Side-chain recognition between a nanobody and a Streptomyces DUF6968 protein

The target was a DUF6968 domain-containing protein from Streptomyces, possibly a single domain of it.

Target sequence: MKNHAVIATRRLEAVARDGATFPVTLQLGAPYPDPDPAGDWICPCRLDGLSETTYEIHGVDGIQALALAADVLGSRLTEAAQDRGLTFTWGGESGLSASEVLLRPHTAGR

Starting nanobody: QVQLQESGGGLVQTGGSLRLSCKASGRTSDILTMAWSRQAPGKQREFVASITIFGDFTYYSGSVKGRFTVSRDNAKETVYLQMNDLKPEDSAVYYCAATHEVSLGRNDRRYQYWGRGTQVTVSS

Predicted starting complex, target first:
């Protein structure tokens, strides 16, 4: 399923151990009804630069599907960072871990 | 390929408890969700519960919510279904399922791997 409106993005620069950099873009799409009559919802999400896959995240309603899609983005980003030794640059700040670039902006006391 | 093997089924009286296990083997590294479904004679297979590999997010069908608990042990690649306060209408073959997708929904079509099932019989 590729024809979904993107509703949120986060653009990062990934930095490998050897200093090589490449763009990573996290995307959340608008939740939509599962065409199966079960009444479930699907939220698409992507990690451009780390995967070519559009994940289709299933939930019992659009809120659950969306919340779980955000968690999937976090889980997959963390896994890739651990596997490949990545840190991230976001908003002009470098040396960030996967957890530091997920879910919220930089906070006081960083 | 992934193989799933259920165990722990049997005969139990109404109001009793039973714990099912499902062990995954083979190429399990890409599995993101495991689930339980059940099928009674003459009925369609129905979703029971699911659990994600990360965060241990769970979902239950309305008919079992509050009575059944799904859990897992990553180190053993095993998912459990604790069934309490069992009723005769819970009698069914219980199937374990797994998918590469993240799913907390009721849609069994999203699961690629299925076990052979284990019989649960709840007597009056």
């Amino acid at each position: 399923m590729k024809n979904h409106a993107v509703i949120a993005t986060r653009r990062l620069e990934a930095v490998a151990r050897d200093g090589a950099t490449f763009p990573v873009t996290l995307q959340l799409g608008a939740p939509y009804p599962d065409p199966d009559p079960a009444g479930d919802w699907i939220c698409p999400c992507r990690l451009d630069g780390l995967s070519e896959t559009t994940y289709e995240i299933h939930g019992v309603d659009g809120i659950q599907a969306l919340a779980l899609a955000a968690d999937v983005l976090g889980s997959r980003l963390t896994e890739a960072a651990q596997d490949r030794g990545l840190t991230f640059t976001w908003g002009g700040e470098s040396g960030l871990s996967a957890s530091e670039v997920l879910l919220r902006p930089h906070t006081a006391g960083r | 390929q992934v193989q799933l093997q259920e165990s722990g089924g049997g005969l139990v009286q109404t109001g009793g408890s039973l714990r099912l296990s499902c062990k995954a083997s083979g190429r399990t590294s890409d599995i993101l969700t495991m689930a339980w479904s059940r099928q009674a004679p003459g009925k369609q297979r129905e979703f029971v519960a699911s659990i994600t590999i990360f965060g241990d997010f769970t979902y239950y069908s309305g008919s079992v919510k509050g009575r059944f608990t799904v859990s897992r042990d990553n180190a053993k690649e095993t998912v459990y279904l604790q069934m309490n306060d069992l009723k005769p209408e819970d009698s069914a073959v219980y199937y374990c399922a797994a998918t590469h997708e993240v799913s907390l929904g009721r849609n069994d079509r999203r699961y690629q791997y299925w076990g052979r099932g284990t019989q649960v019989t709840v007597s009056s």

The site on the target comprised an acidic loop (D34 to D40), a strand (E56 to G59) followed by V60, and a helical face bearing Q64, L68, D71, V72, S75 and R76. Numbering is sequential along each chain rather than by an antibody scheme.

All structures and outcomes here were computed, and none was measured in a laboratory. Each mutant was made from the working design, the best nanobody up to that point, and compared with it.

1. With L104F in place, the target was predicted to be engaged less well than by the working design. L104, in the nanobody's CDR3 loop, had hydrogen-bonded backbone to backbone with target H58 and rested against target Q64 and L68. The mutant could not be placed with confidence, perhaps because a rigid ring did not fit the space leucine filled.

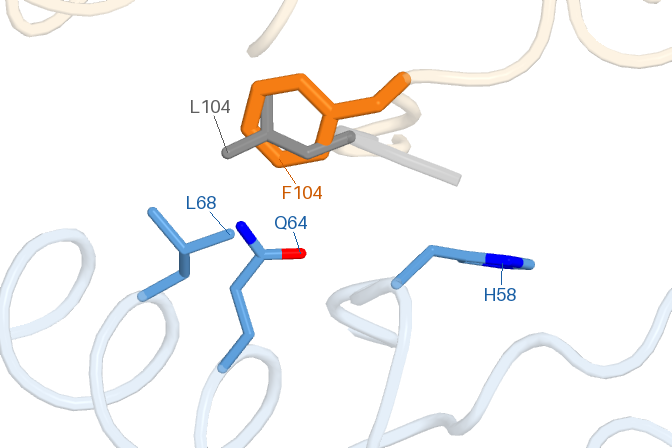
L104F beside target H58, Q64 and L68, with the old side chain gray, the new one orange and target residues blue. Dashes in these pictures mark polar contacts in a single prediction; the text counts only contacts that most of the models share.

2. L104N was expected to leave the nanobody binding less tightly. No reliable binding geometry emerged. Asparagine is close to leucine in size but polar, so together with the phenylalanine result this suggested that both shape and hydrophobicity mattered beside target L68.

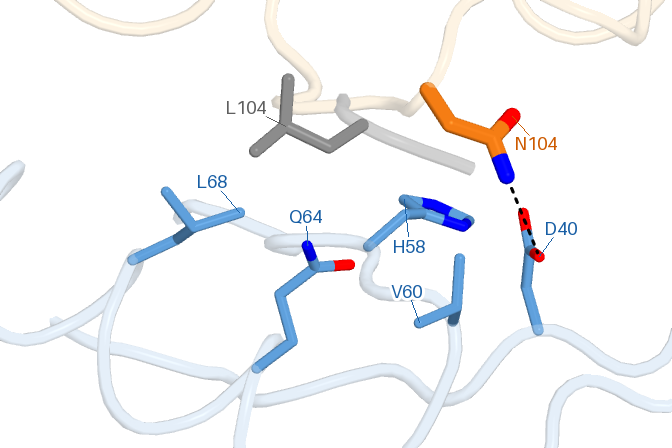
L104N with target D40, H58, V60, Q64 and L68.

3. For G105E with R110F, both in CDR3, predicted binding went down. G105 had grazed target D40, H58, G59 and V60, while R110 had formed a salt bridge with target D34 and lain against H58. The mutant's placement was uncertain. Adding an acid and removing a base both seemed ill suited to an acidic loop, but their effects could not be separated.

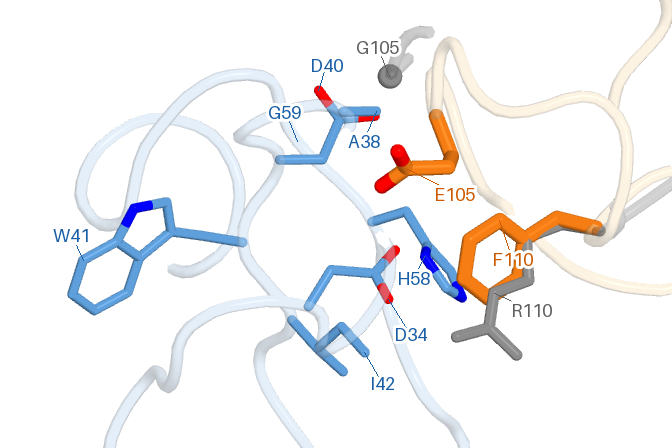
G105E and R110F laid onto the earlier design's pose, near target D34, D40, H58 and G59.

4. With V102Y, modelled engagement was poorer than in the working design. This CDR3 valine had nestled against target I57, L68 and V72 while its backbone paired with that of H58. The mutant had no dependable pose, and tyrosine was probably too large for this hydrophobic junction of strand and helix.

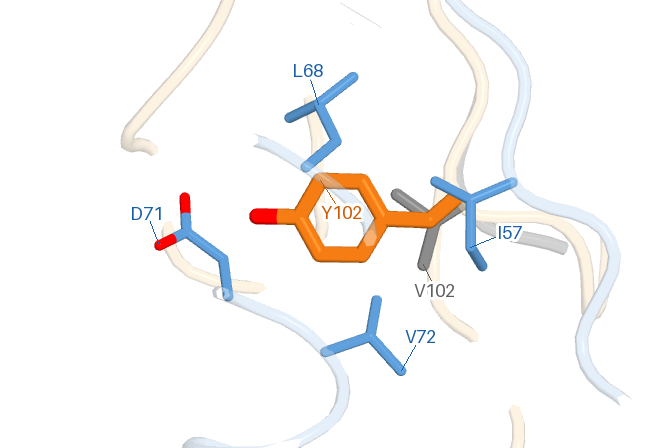
V102Y among target I57, L68, D71 and V72.

5. F57Y in CDR2, with E101R in CDR3, was predicted to tighten binding. Y57 kept the ring's packing on target L68 and D71 and added a hydrogen bond to D71, a natural partner for a hydroxyl. R101 lay against target H58, where glutamate had made a hydrogen bond, and nanobody R109 gained a hydrogen bond to the backbone of target P37. The added hydroxyl, the charge reversal near an acidic surface, or both may have helped. Both edits entered the working design.

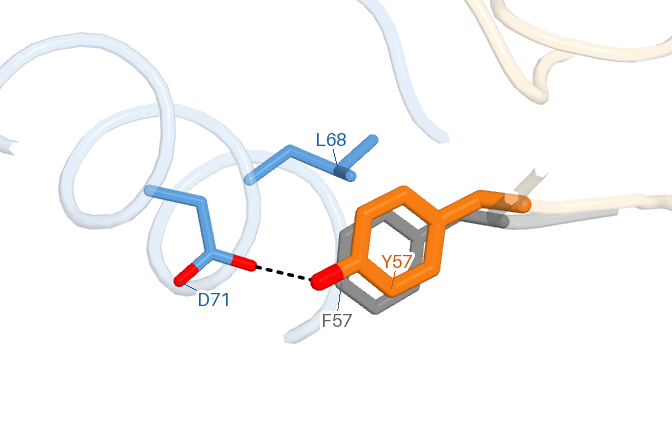
F57Y beside target L68 and D71.

6. For R106I, computed binding fell steeply. This CDR3 arginine had formed a salt bridge with target D40 and a hydrogen bond to the backbone of A38, while its own backbone bonded to D40. Isoleucine could supply neither side-chain interaction, a likely reason that no convincing complex was found.

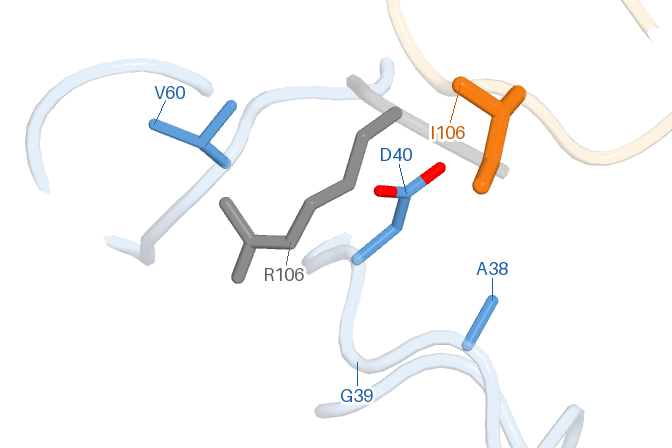
R106I with target A38, G39, D40 and V60.

7. With S103F and L104F together in CDR3, the target was predicted to be engaged far less well. S103 had only brushed target H58, whereas L104 had paired with its backbone and packed on Q64 and L68. The mutant's position was unresolved. Since L104F had already been unfavorable alone, little could be learned about phenylalanine at 103.

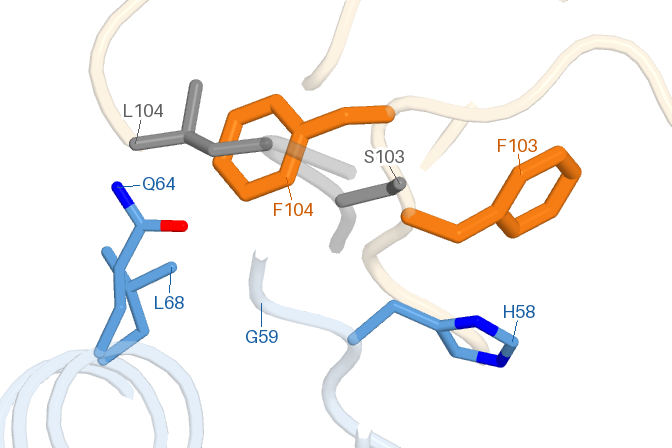
S103F and L104F near target H58, G59, Q64 and L68.

8. R110H was expected to leave binding much weaker. The arginine had reached target D34 with its charge and lain along H58, and the mutant yielded no trustworthy pose. Histidine is shorter and mostly neutral, so it presumably could not sustain the salt bridge.

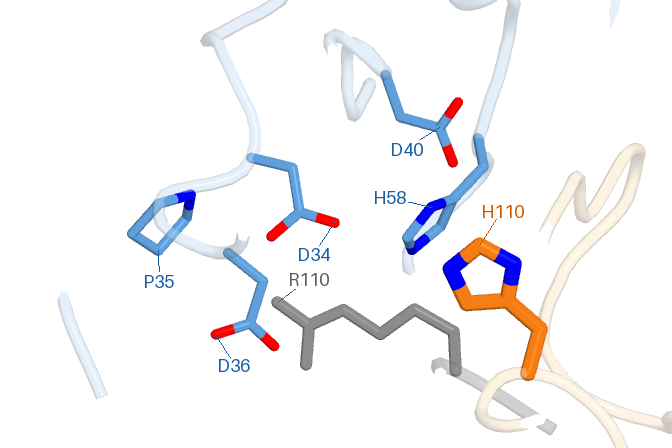
R110H with target D34, P35, D36, D40 and H58.

9. For R101D, predicted binding dropped sharply. R101 had rested on target H58, and with aspartate the nanobody could not be reliably positioned. A carboxylate may have been repelled by nearby target E56. Glutamate had been accommodated in the starting design, however, so aspartate's shorter reach probably mattered too.

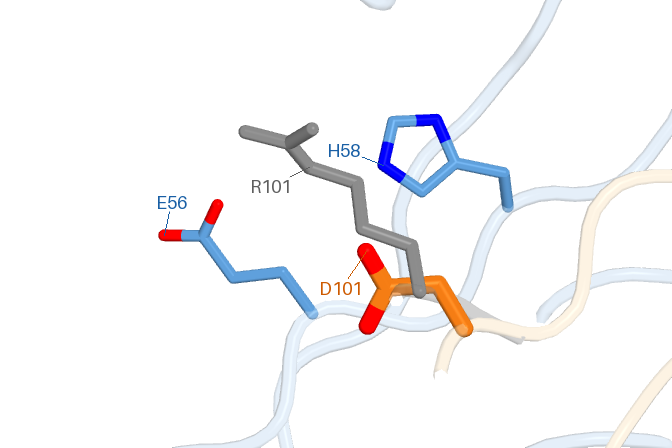
R101D beside target E56 and H58.

10. With L32E in CDR1, modelled engagement was far better than in the working design. Leucine had scarcely reached target R76, whereas glutamate formed a salt bridge with it. Nanobody N107 also gained a hydrogen bond to target D36. The likely benefit was a complementary charge where a hydrophobic group had contributed little. The edit was carried forward.

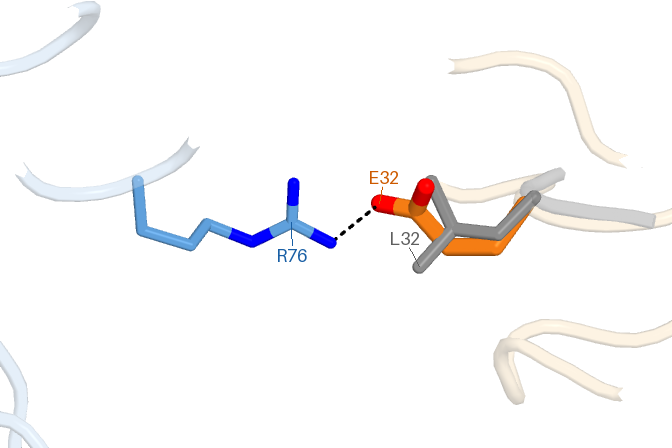
L32E beside target R76.

11. N107R was predicted to loosen binding greatly. This CDR3 asparagine had hydrogen-bonded to target D36, packed on A38 and bonded through its backbone to D40. No clear pose was obtained with arginine. Although its charge suited the acidic loop, the position apparently called for a compact polar group.

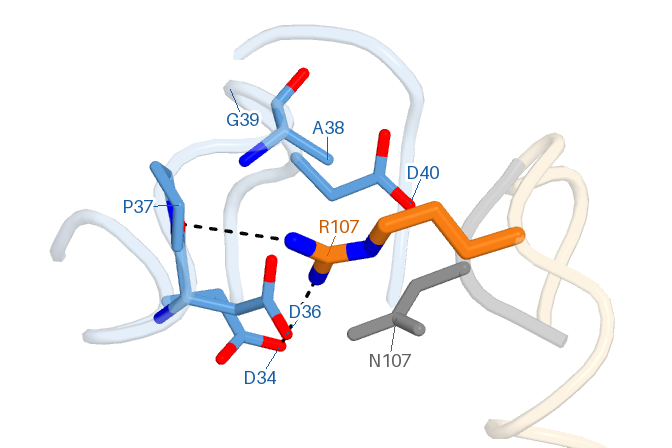
N107R against the target loop, including D34, D36, A38 and D40.

12. For G105H, computed binding moved far downward. The glycine had sat in light contact with target D40, H58, G59 and V60, and the mutant's placement was doubtful. Those faint contacts may have concealed a close fit with no room for a ring.

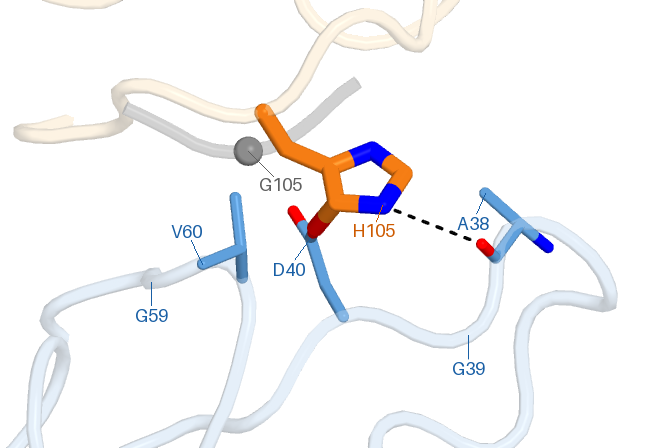
G105H near target A38, G39, D40, G59 and V60.

13. With R106F, the target was predicted to be engaged much more poorly. Phenylalanine preserved the backbone bond to target D40 and packing on V60, but lost the D40 salt bridge and the bond to A38. Nanobody R109 also lost its bond to target P37, and new packing by nanobody S103 on H58 and N107 on D40 did not compensate. As with isoleucine, hydrophobic bulk seemed a poor substitute for arginine's polar tip.

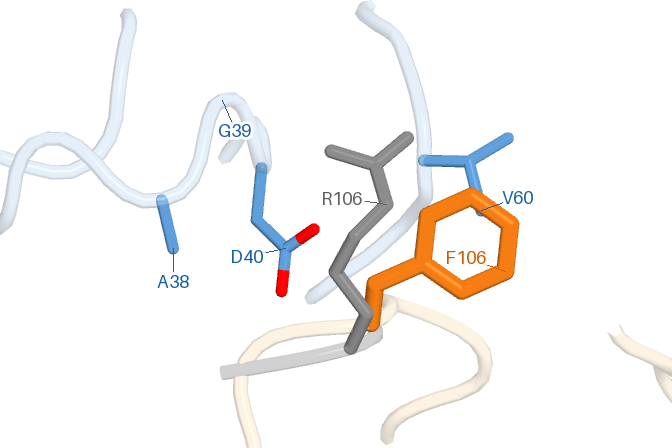
R106F with target A38, G39, D40 and V60.

14. G105K was expected to leave the nanobody binding far less tightly. The mutant gave no credible pose, despite placing a positive charge near target D40. Acidic, aromatic and basic replacements had now all fared badly, the first alongside another edit. This pointed to a need for glycine's small size or backbone flexibility.

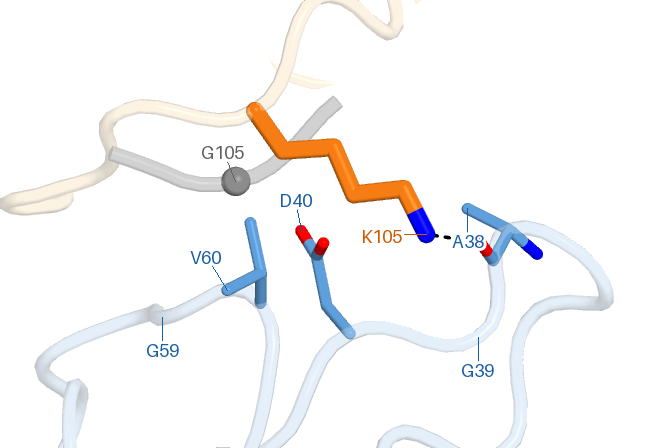
G105K near target A38, G39, D40, G59 and V60.

15. For N107P, predicted binding declined severely. The mutant's location on the target was uncertain. Proline lacks both the side-chain amide that had bonded to target D36 and a backbone NH, so it may also have broken the bond to D40 or distorted CDR3.

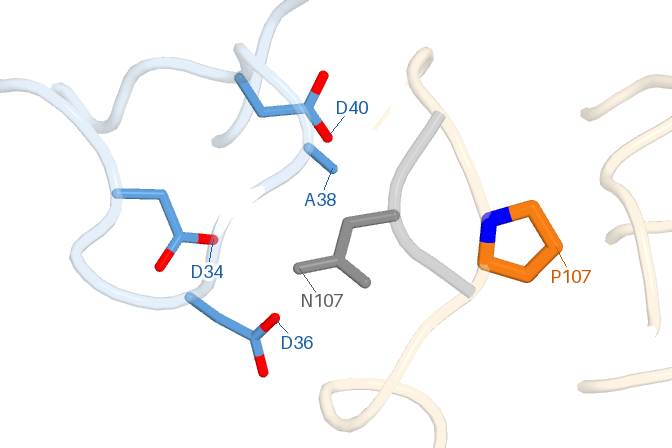
N107P laid onto the earlier design's pose, with target D34, D36, A38 and D40.

16. With S103N, modelled engagement was better than in the working design. Serine had made only glancing contact with target H58 and L68, while asparagine packed on H58. Nanobody R106 also gained a hydrogen bond to the backbone of target V60. A modestly larger polar group may have seated CDR3 more snugly, and the edit was kept.

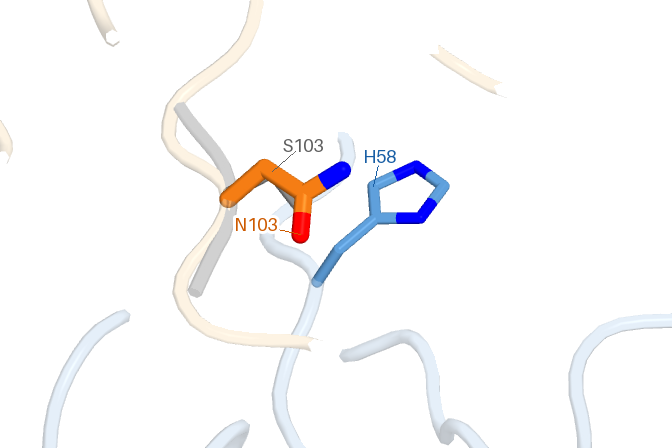
S103N beside target H58.

17. N103R was predicted to weaken binding greatly. Arginine still lay on target H58, but nanobody R110 lost its packing there. The long cation may have crowded or repelled R110, although the contacts only partly explained so large a change.

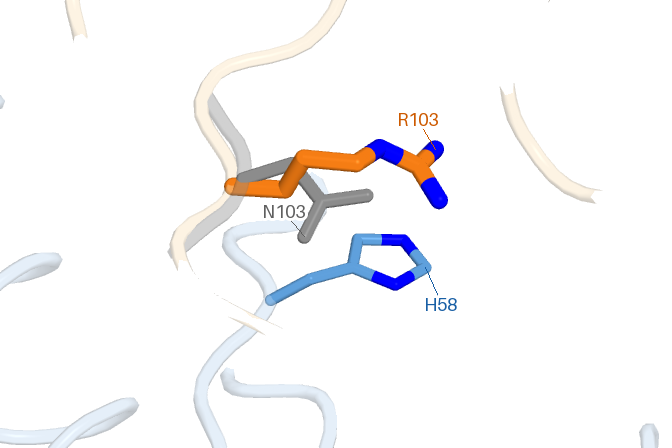
N103R beside target H58.

18. For Y59L in CDR2, computed binding stayed about level. Leucine packed on target V60 as tyrosine had, suggesting that the ring was dispensable. Nanobody R101 gained a hydrogen bond to target H58, while R106 lost its salt bridge with D40 and its bonds to the A38 and V60 backbones. The contacts did not explain why these losses cost so little. The working design retained Y59.

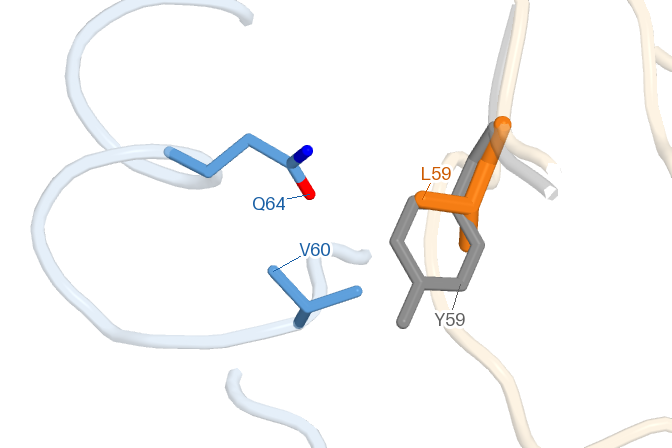
Y59L near target V60 and Q64.

The best design overall was mutant 16, carrying L32E, F57Y, E101R and S103N. It had a confidently modelled interface and was predicted to bind far better than the starting nanobody.

Final nanobody: QVQLQESGGGLVQTGGSLRLSCKASGRTSDIETMAWSRQAPGKQREFVASITIFGDYTYYSGSVKGRFTVSRDNAKETVYLQMNDLKPEDSAVYYCAATHRVNLGRNDRRYQYWGRGTQVTVSS

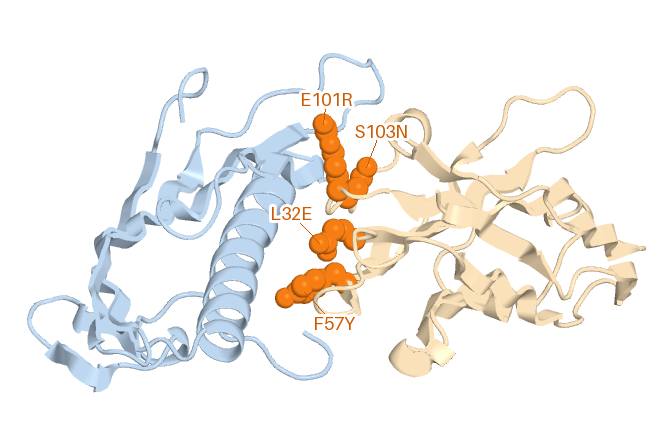
The final complex, with the target pale blue, the nanobody pale orange and side chains that differ from the start as orange spheres.

The predictions favored a binder whose CDR3 paired with the target strand at H58, using a compact hydrophobic V102 and L104 against the adjoining helix, a medium-sized polar N103 and a glycine at 105. Toward the target's acidic loop, they favored R106 at D40, R110 at D34 and the small amide of N107 at D36, where the unedited R109 also formed a salt bridge. Nanobody R101 paired with target E56 in the final model.

Along the target helix, the predictions favored an acid at nanobody position 32 opposite R76, the largest single gain. Y57 offered a hydroxyl to target D71, though it was tested only together with R101, and the unedited F54 covered D71, V72 and S75. Either tyrosine or leucine served at 59 against target V60.

They disfavored aromatic rings at 102 and 104, a polar group at 104, large side chains at 105, proline at 107, aspartate at 101 and the loss of arginine at 106 or 110. Added positive charge at 103, 105 or 107 also fared poorly, so even on this largely acidic site a basic group appeared useful only where it had both room and a partner.